# Fitting an antibody to a ferredoxin domain

How does an antibody hold a surface where acidic and basic side chains sit among small hydrophobic groups and exposed backbone? Polar groups give up water when they are covered and need new partners, while their nonpolar neighbours need a close fit. That is the problem posed by a patch of helices and loops on our target, a 4Fe-4S ferredoxin iron-sulfur binding domain protein.

Target sequence: MPKVLRADNMNKCLGCFTCMLTCAAVNHNNHNLAKSSIKVKTRGGLQSKFAATICVACKEPACAEACPTNALVKRPGGGVKLIEEKCIACEKCVSACIVGSIHMDYDRKIPIVCKHCGACVRMCPHNCLSMEEVSEQDDR

Starting antibody Fv: VH: EVQLVESGGGLVQPGGSLRLSCAASGFTFSDYHMNWVRQAPGKGLEWVSWISYSGAPIYYADSVKGRFTISRDNAKNSLSLQMNSLRDEDTAVYYCARDPEKYHYDAMAVWGQGTTVTVSS VL: DIQMTQSPSSVSASVGDRVTITCRASQGNEYLLAWYQQKPGKAPKFLIYAASNLQSGVPSRFSGSGSGTDFTLTISSLQPEDFATYYCLQTGRDSYTFGGGTKVEIK

Here is the predicted structure of the unmutated complex.
Amino acid sequence: MPKVLRADNMNKCLGCFTCMLTCAAVNHNNHNLAKSSIKVKTRGGLQSKFAATICVACKEPACAEACPTNALVKRPGGGVKLIEEKCIACEKCVSACIVGSIHMDYDRKIPIVCKHCGACVRMCPHNCLSMEEVSEQDDR
Amino acid sequence: EVQLVESGGGLVQPGGSLRLSCAASGFTFSDYHMNWVRQAPGKGLEWVSWISYSGAPIYYADSVKGRFTISRDNAKNSLSLQMNSLRDEDTAVYYCARDPEKYHYDAMAVWGQGTTVTVSS
Amino acid sequence: DIQMTQSPSSVSASVGDRVTITCRASQGNEYLLAWYQQKPGKAPKFLIYAASNLQSGVPSRFSGSGSGTDFTLTISSLQPEDFATYYCLQTGRDSYTFGGGTKVEIK
């Protein structure tokens, strides 16, 4: 069953950033928040609430479409998987993402792309995040 | 034979509009990203715009952003450039250019012969 | 945006000469660096991709090299058909940037 990350309950977020630390540690072996696929920040203005920028698991991912070397391939159920050895660090996927969820790991010269692994969901103490089961039926 | 043919160039006054077209043949148009590139008289090449094979994403040079609109019709094998609010500095030969086949390094490998746009009072 | 500085702007040379053209990129990526040849009144012709790989049908007297921010196109023995203007090109994440061009003329 493919699952995708959702951030539907960010109104519960208190800004502990455990989700980002977990994502960086589990998926990038690093404690730097900049290495996290999920980005949590204040909304700005008069609100003190937090918002998350996450990969939305596009059925027709623009990041894969823009990739010149096929380093980003479609996942079952939406989103993409990175094949690191094909990446040429062109950063085209960063600009192509419709929600701005992709940024570069400049030490490794690869994009930081959500794997929809759910580690951030399991570690959030306020249940701000969830994993949704999705159909594998998509436009391929 | 792979072919790109531009049309729609002409003389236009500053502030006017013009629509360029590029007819593609000899290849599966919907498999390729497309570009517009221009060259002012006696000057170098300037990239103008890029559109993905499915129609999104789209990128523009800063010099044309907000004034020019690239589009494609994959059913008709055509690429278009709508140019609004034209200025004297938009005077150039406009080329339609095709990126290489999928999974190749980016480069504009196939070019049309160009269509001339003149913006003059 | 990537800035490309191409030099020289022109060169006078004779048939048989070795000609060297350079491009400096503000953010270099050899996989994204291409070279083009353009003759007057014609569309550009694609020569080299990924800094050093000759496109099919391009004579072996053309070669490209470079890494980091500095790239070079070399014509080892100039032929009459090589008198043209040459451009480098590099892409960024959402744009393409040409160098200013180098006109190769008969001395």

The structures here are predicted, and every binding verdict is computed from them rather than measured. Numbering runs sequentially along each chain, and antibody residues are marked heavy or light. Each variant is built on and compared with the incumbent, the best design so far.

1. What does heavy Y59L do in CDR-H2? Prediction: it is strongly deleterious, and the starting design stays. The tyrosine rests against target S95 and hydrogen bonds to the backbone of target A96. With leucine, the antibody cannot be placed reliably on the target. The missing ring and hydroxyl are plausible causes, but the new contacts are unknown.

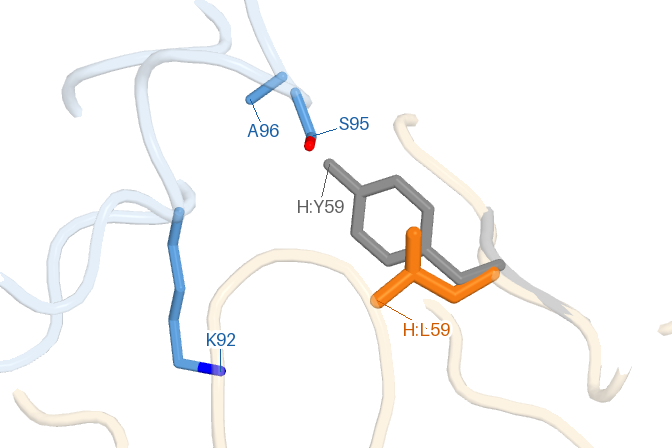
Heavy Y59L is overlaid on the earlier pose beside target K92, S95 and A96, with the old side chain gray, the new one orange and target residues blue. The close-ups each come from a single predicted structure, whose polar contacts are dashed; the discussion ignores those that don't recur across predictions.

2. How does heavy P57V fare in the same loop? Prediction: it is expected to strengthen binding and becomes the incumbent. Proline and valine both lie against target A62 and A96. Valine may fit these small nonpolar residues better or relax the loop, though the unchanged partners leave the reason open.

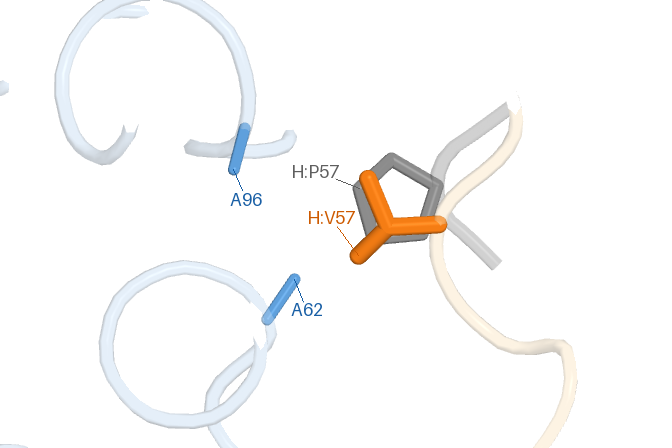
Heavy P57V is shown with target A62 and A96.

3. What follows from heavy Y103E in CDR-H3? Prediction: this variant is expected to be a weaker binder and is set aside. Glutamate keeps the tyrosine's contact with target N70 and adds a hydrogen bond to it, while further contacts appear elsewhere. These gains do not explain the decline; the cost of partly burying a charge might.

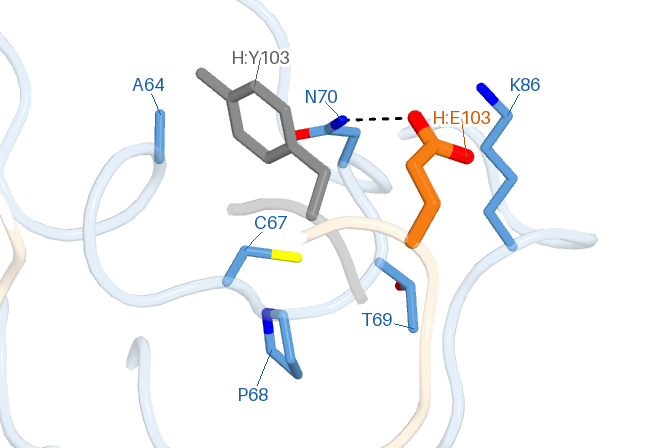
Heavy Y103E appears with target A64, C67, P68, T69, N70 and K86.

4. Does heavy Y59T suit CDR-H2? Prediction: the mutation is deleterious, so tyrosine remains. Its ring sits against target S95, whereas threonine finds no lasting partner. The light chain's contacts also rearrange, and light G92 loses its backbone hydrogen bond to target K92. Together with the leucine variant, this suggests that the position benefits from tyrosine's reach.

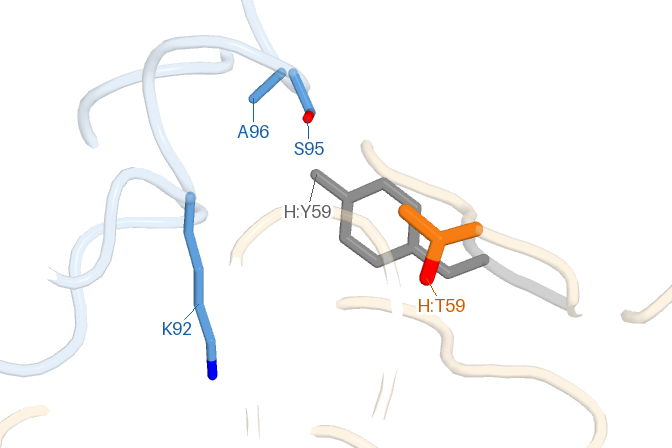
Heavy Y59T is shown beside target K92, S95 and A96.

5. What happens with light R93P in CDR-L3? Prediction: it greatly destabilizes the modelled complex and is dropped. Arginine lies along target E91 and S95 and forms a salt bridge with that glutamate. Proline still touches target E91, but it lacks the charge and length for the other interactions, which probably accounts for the loss.

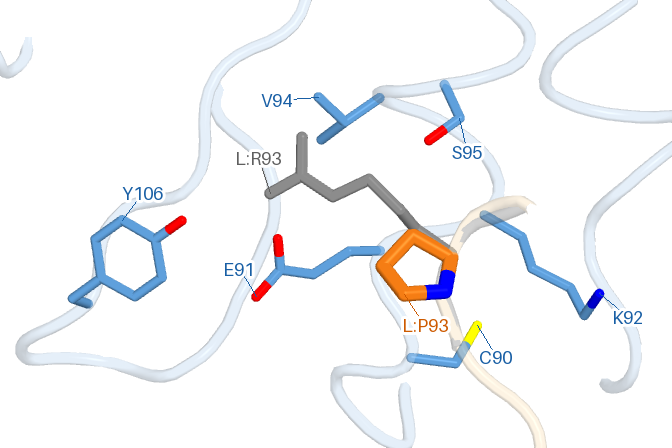
Light R93P appears with target C90, E91, K92, V94, S95 and Y106.

6. How does light Y96E compare, further along that loop? Prediction: it is beneficial and joins heavy P57V in the incumbent. Neither side chain makes a persistent target contact, although light R93 gains a hydrogen bond to target S95. The benefit may be indirect, through loop shape or a longer-range attraction to target K92.

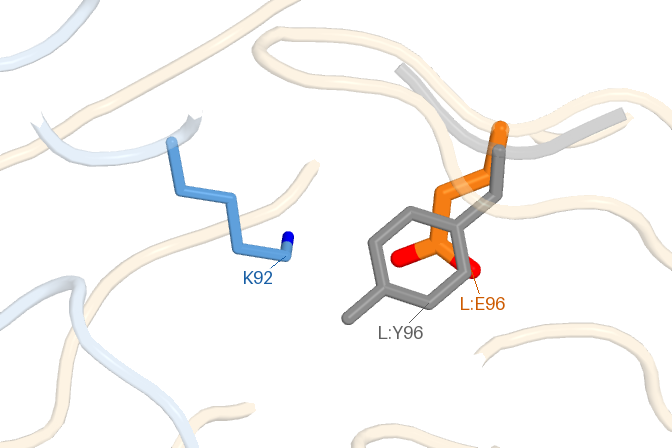
Light Y96E is shown with target K92.

7. What is the effect of heavy A107K in CDR-H3? Prediction: binding is expected to weaken sharply, and the incumbent stands. Alanine has no regular partner, while the longer lysine grazes target K92. Heavy D106 loses its salt bridge to that residue, and light R93 loses its hydrogen bond to target S95. The added positive charge plausibly disturbs the pairing around the target lysine.

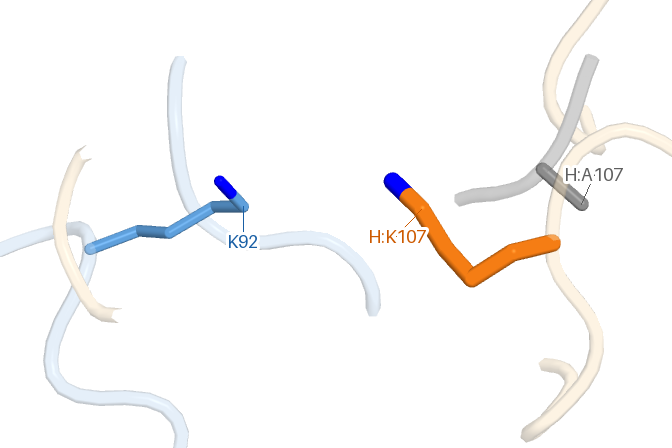
Heavy A107K is drawn alongside target K92.

8. Where does light T91S in CDR-L3 leave the design? Prediction: it is neutral and is not adopted. Threonine only brushes target K92 in the incumbent, whereas serine hydrogen bonds to it. Heavy Y59 also gains a bond to the backbone of target S95. Extra hydrogen bonds need not bring a net gain, since they often replace bonds to water.

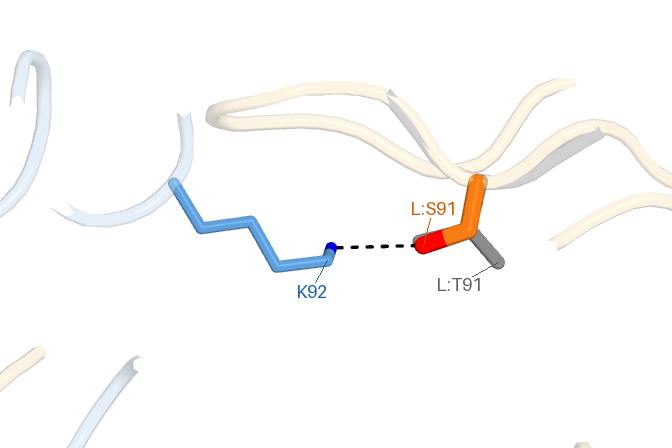
Light T91S appears beside target K92.

9. What comes of combining heavy Y103S/A107K with light T91S? Prediction: the set is expected to stabilize the complex, and all three mutations enter the incumbent. Heavy S103 exchanges the tyrosine's packing against target N70 for a hydrogen bond between its own backbone and that of target P68. Light S91 bonds to target K92, and heavy Y59 to the backbone of target S95. Yet heavy K107 puts a like charge near target K92, and the heavy D106 salt bridge and light R93 hydrogen bond disappear again. The lysine is strongly deleterious alone and the light serine neutral, so context appears to matter. Heavy Y103S may let the loop settle differently, but its separate effect is untested.

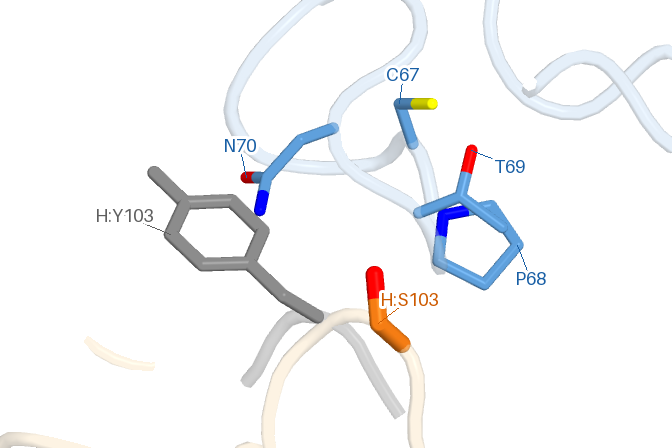
Heavy Y103S is shown with target C67, P68, T69 and N70.

10. How do heavy S54M/Y59L and light G92Y perform together? Prediction: they give what is expected to be a much weaker binder, and none is kept. Heavy M54 retains a backbone bond to target E65 but replaces the serine's side-chain bond with packing. Heavy L59 gives up the tyrosine's hold on target S95 and A96. Light Y92 trades a backbone bond to target K92 for contact with target C90 and E91, including a hydrogen bond to the latter. Heavy Y59L is a suspect from the first variant, though the others may contribute.

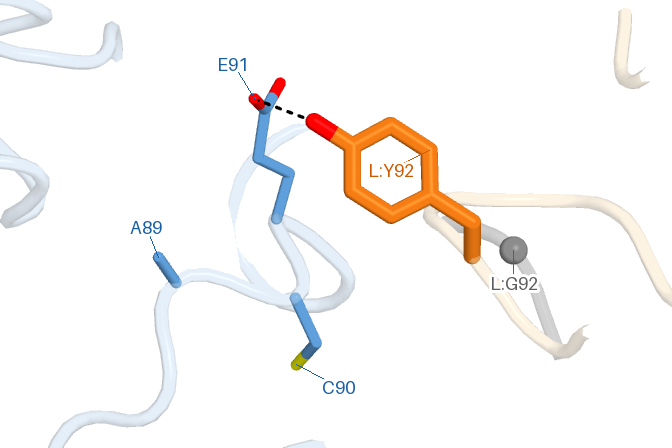
Light G92Y appears with target A89, C90 and E91.

11. What about heavy Y53L with light N29W/R93V? Prediction: the combination is highly deleterious and is discarded. In the incumbent, heavy Y53 leans on target E65, light N29 bonds to the backbone of target I88, and light R93 pairs with target E91. The variant has no dependable docked arrangement to inspect. Valine cannot form the salt bridge, but the blame cannot be assigned to one mutation.

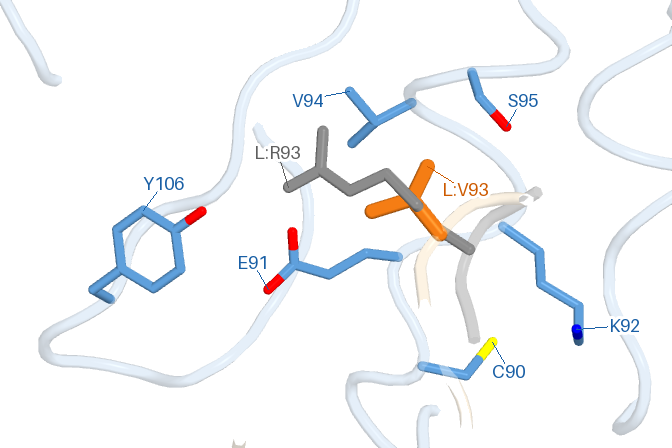
Light R93V is drawn with target C90, E91, K92, V94, S95 and Y106.

12. Does light N29V suit CDR-L1? Prediction: it greatly weakens computed binding, so asparagine stays. Valine has no polar side-chain group to replace the hydrogen bond to the backbone of target I88, and it makes no stable contact. The antibody shifts, and heavy S54 and Y59 lose contacts with target E65 and S95, respectively, while others form. The asparagine may help position the whole Fv.

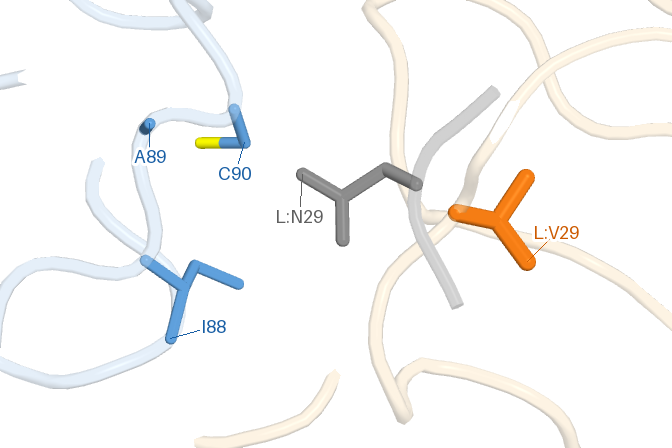
Light N29V is shown beside target I88, A89 and C90.

13. What does light S91E do in CDR-L3? Prediction: it destabilizes the modelled complex, and serine is retained. The hydrogen bond to target K92 becomes a salt bridge, and heavy K107 no longer crowds that lysine with its charge. Both changes look attractive, but heavy Y59 loses its bond to the backbone of target S95. Accommodating and dehydrating the larger glutamate may cost more than the charge pair returns.

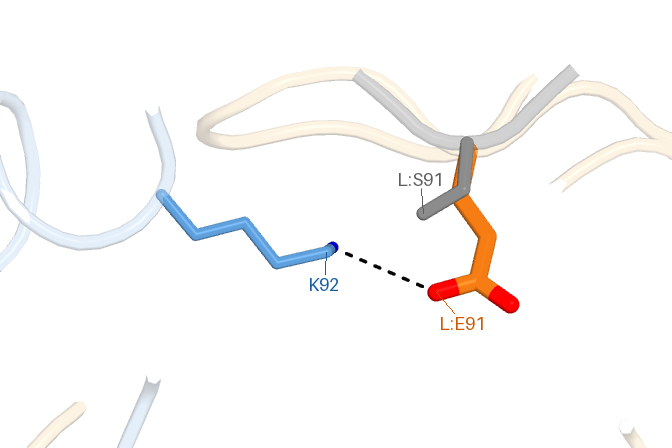
Light S91E appears with target K92.

14. How does light N29Q fare in CDR-L1? Prediction: it is deleterious, leaving the incumbent unchanged. Glutamine preserves the bond to the backbone of target I88, but heavy Y59 and S103 lose their bonds to the backbones of target S95 and P68. The penalty is milder than with valine, suggesting that both the amide and its distance from the loop matter.

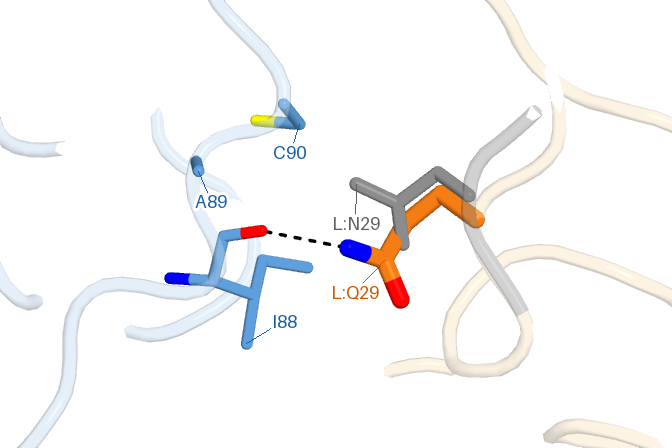
Light N29Q is drawn with target I88, A89 and C90.

15. What follows from heavy S54G/K102F/Y105F? Prediction: binding is expected to be far weaker, and the set is rejected. Heavy G54 keeps only its backbone bond to target E65. Heavy F102 still meets target N70 but loses the lysine's hydrogen bonds to the backbones of target A64, E65 and C67. Heavy F105 merely skims target T69 and I88, where tyrosine sits against the threonine. Each mutation removes a polar group; losing the lysine's network seems costly, though no variant isolates it.

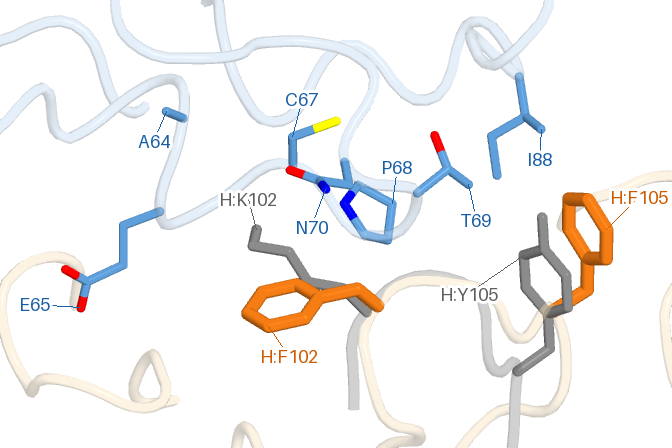
Heavy K102F/Y105F is shown with target A64, E65, C67, P68, T69, N70 and I88.

16. What is the effect of heavy G55N in CDR-H2? Prediction: it is neutral, and the incumbent keeps glycine. Both residues make only glancing contact with target E65, although heavy Y53 gains a backbone bond to that glutamate. The position probably has room for asparagine without offering it a useful partner.

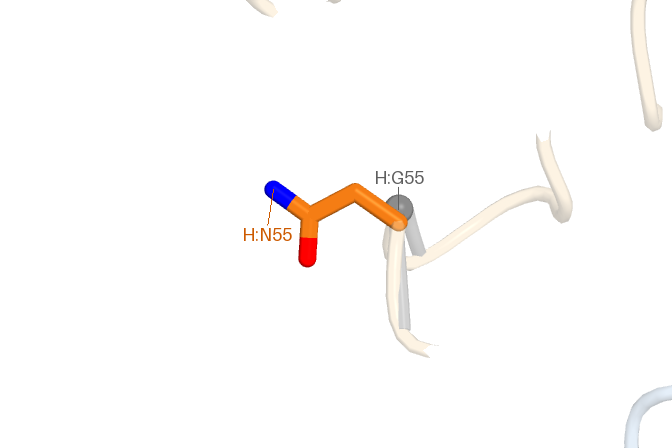
Heavy G55N is shown with no target residue near enough to draw.

The best design overall is variant 9, carrying heavy P57V/Y103S/A107K and light T91S/Y96E. It is predicted to be a much stronger binder than the start, and its interface is modelled with confidence.

Final sequence: VH: EVQLVESGGGLVQPGGSLRLSCAASGFTFSDYHMNWVRQAPGKGLEWVSWISYSGAVIYYADSVKGRFTISRDNAKNSLSLQMNSLRDEDTAVYYCARDPEKSHYDKMAVWGQGTTVTVSS VL: DIQMTQSPSSVSASVGDRVTITCRASQGNEYLLAWYQQKPGKAPKFLIYAASNLQSGVPSRFSGSGSGTDFTLTISSLQPEDFATYYCLQSGRDSETFGGGTKVEIK

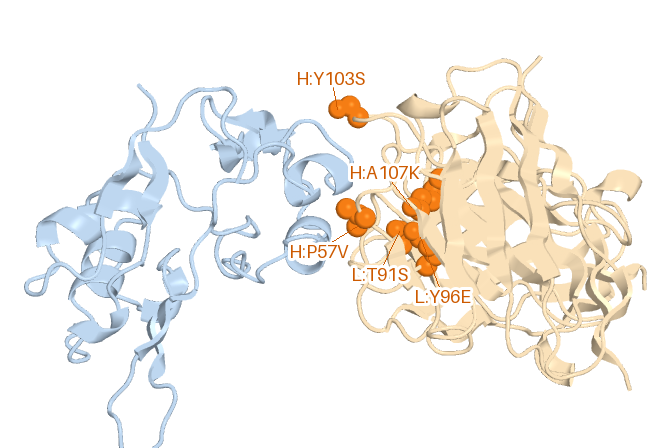
The whole final complex has the target in pale blue and the antibody in pale orange, with side chains that differ from the start as orange spheres.

What does this target want from a binder? On the heavy chain, the predictions favor valine at 57 against target A62 and A96, and tyrosine at 59 reaching target S95 and A96. The preferred design surrounds target E65 with the hydroxyls of heavy S52 and S54 and the neighbouring heavy Y53. Its CDR-H3 meets exposed target backbone through heavy K102 and S103, with heavy Y105 against target T69, although support for these choices comes from combined mutations.

On the light chain, the predictions favor a short amide at 29 for the backbone of target I88, a small hydroxyl side chain at 91 beside glycine at 92 for target K92, and arginine at 93 for target E91. Glutamate at light 96 helps without a lasting contact. They disfavor leucine or threonine at heavy 59, valine or glutamine at light 29, and loss of the light 93 arginine. New charges within the interface call for particular care: glutamate at heavy 103 or light 91 is predicted to weaken binding despite adding a polar interaction, and lysine at heavy 107 is favored only in the company of heavy Y103S and light T91S.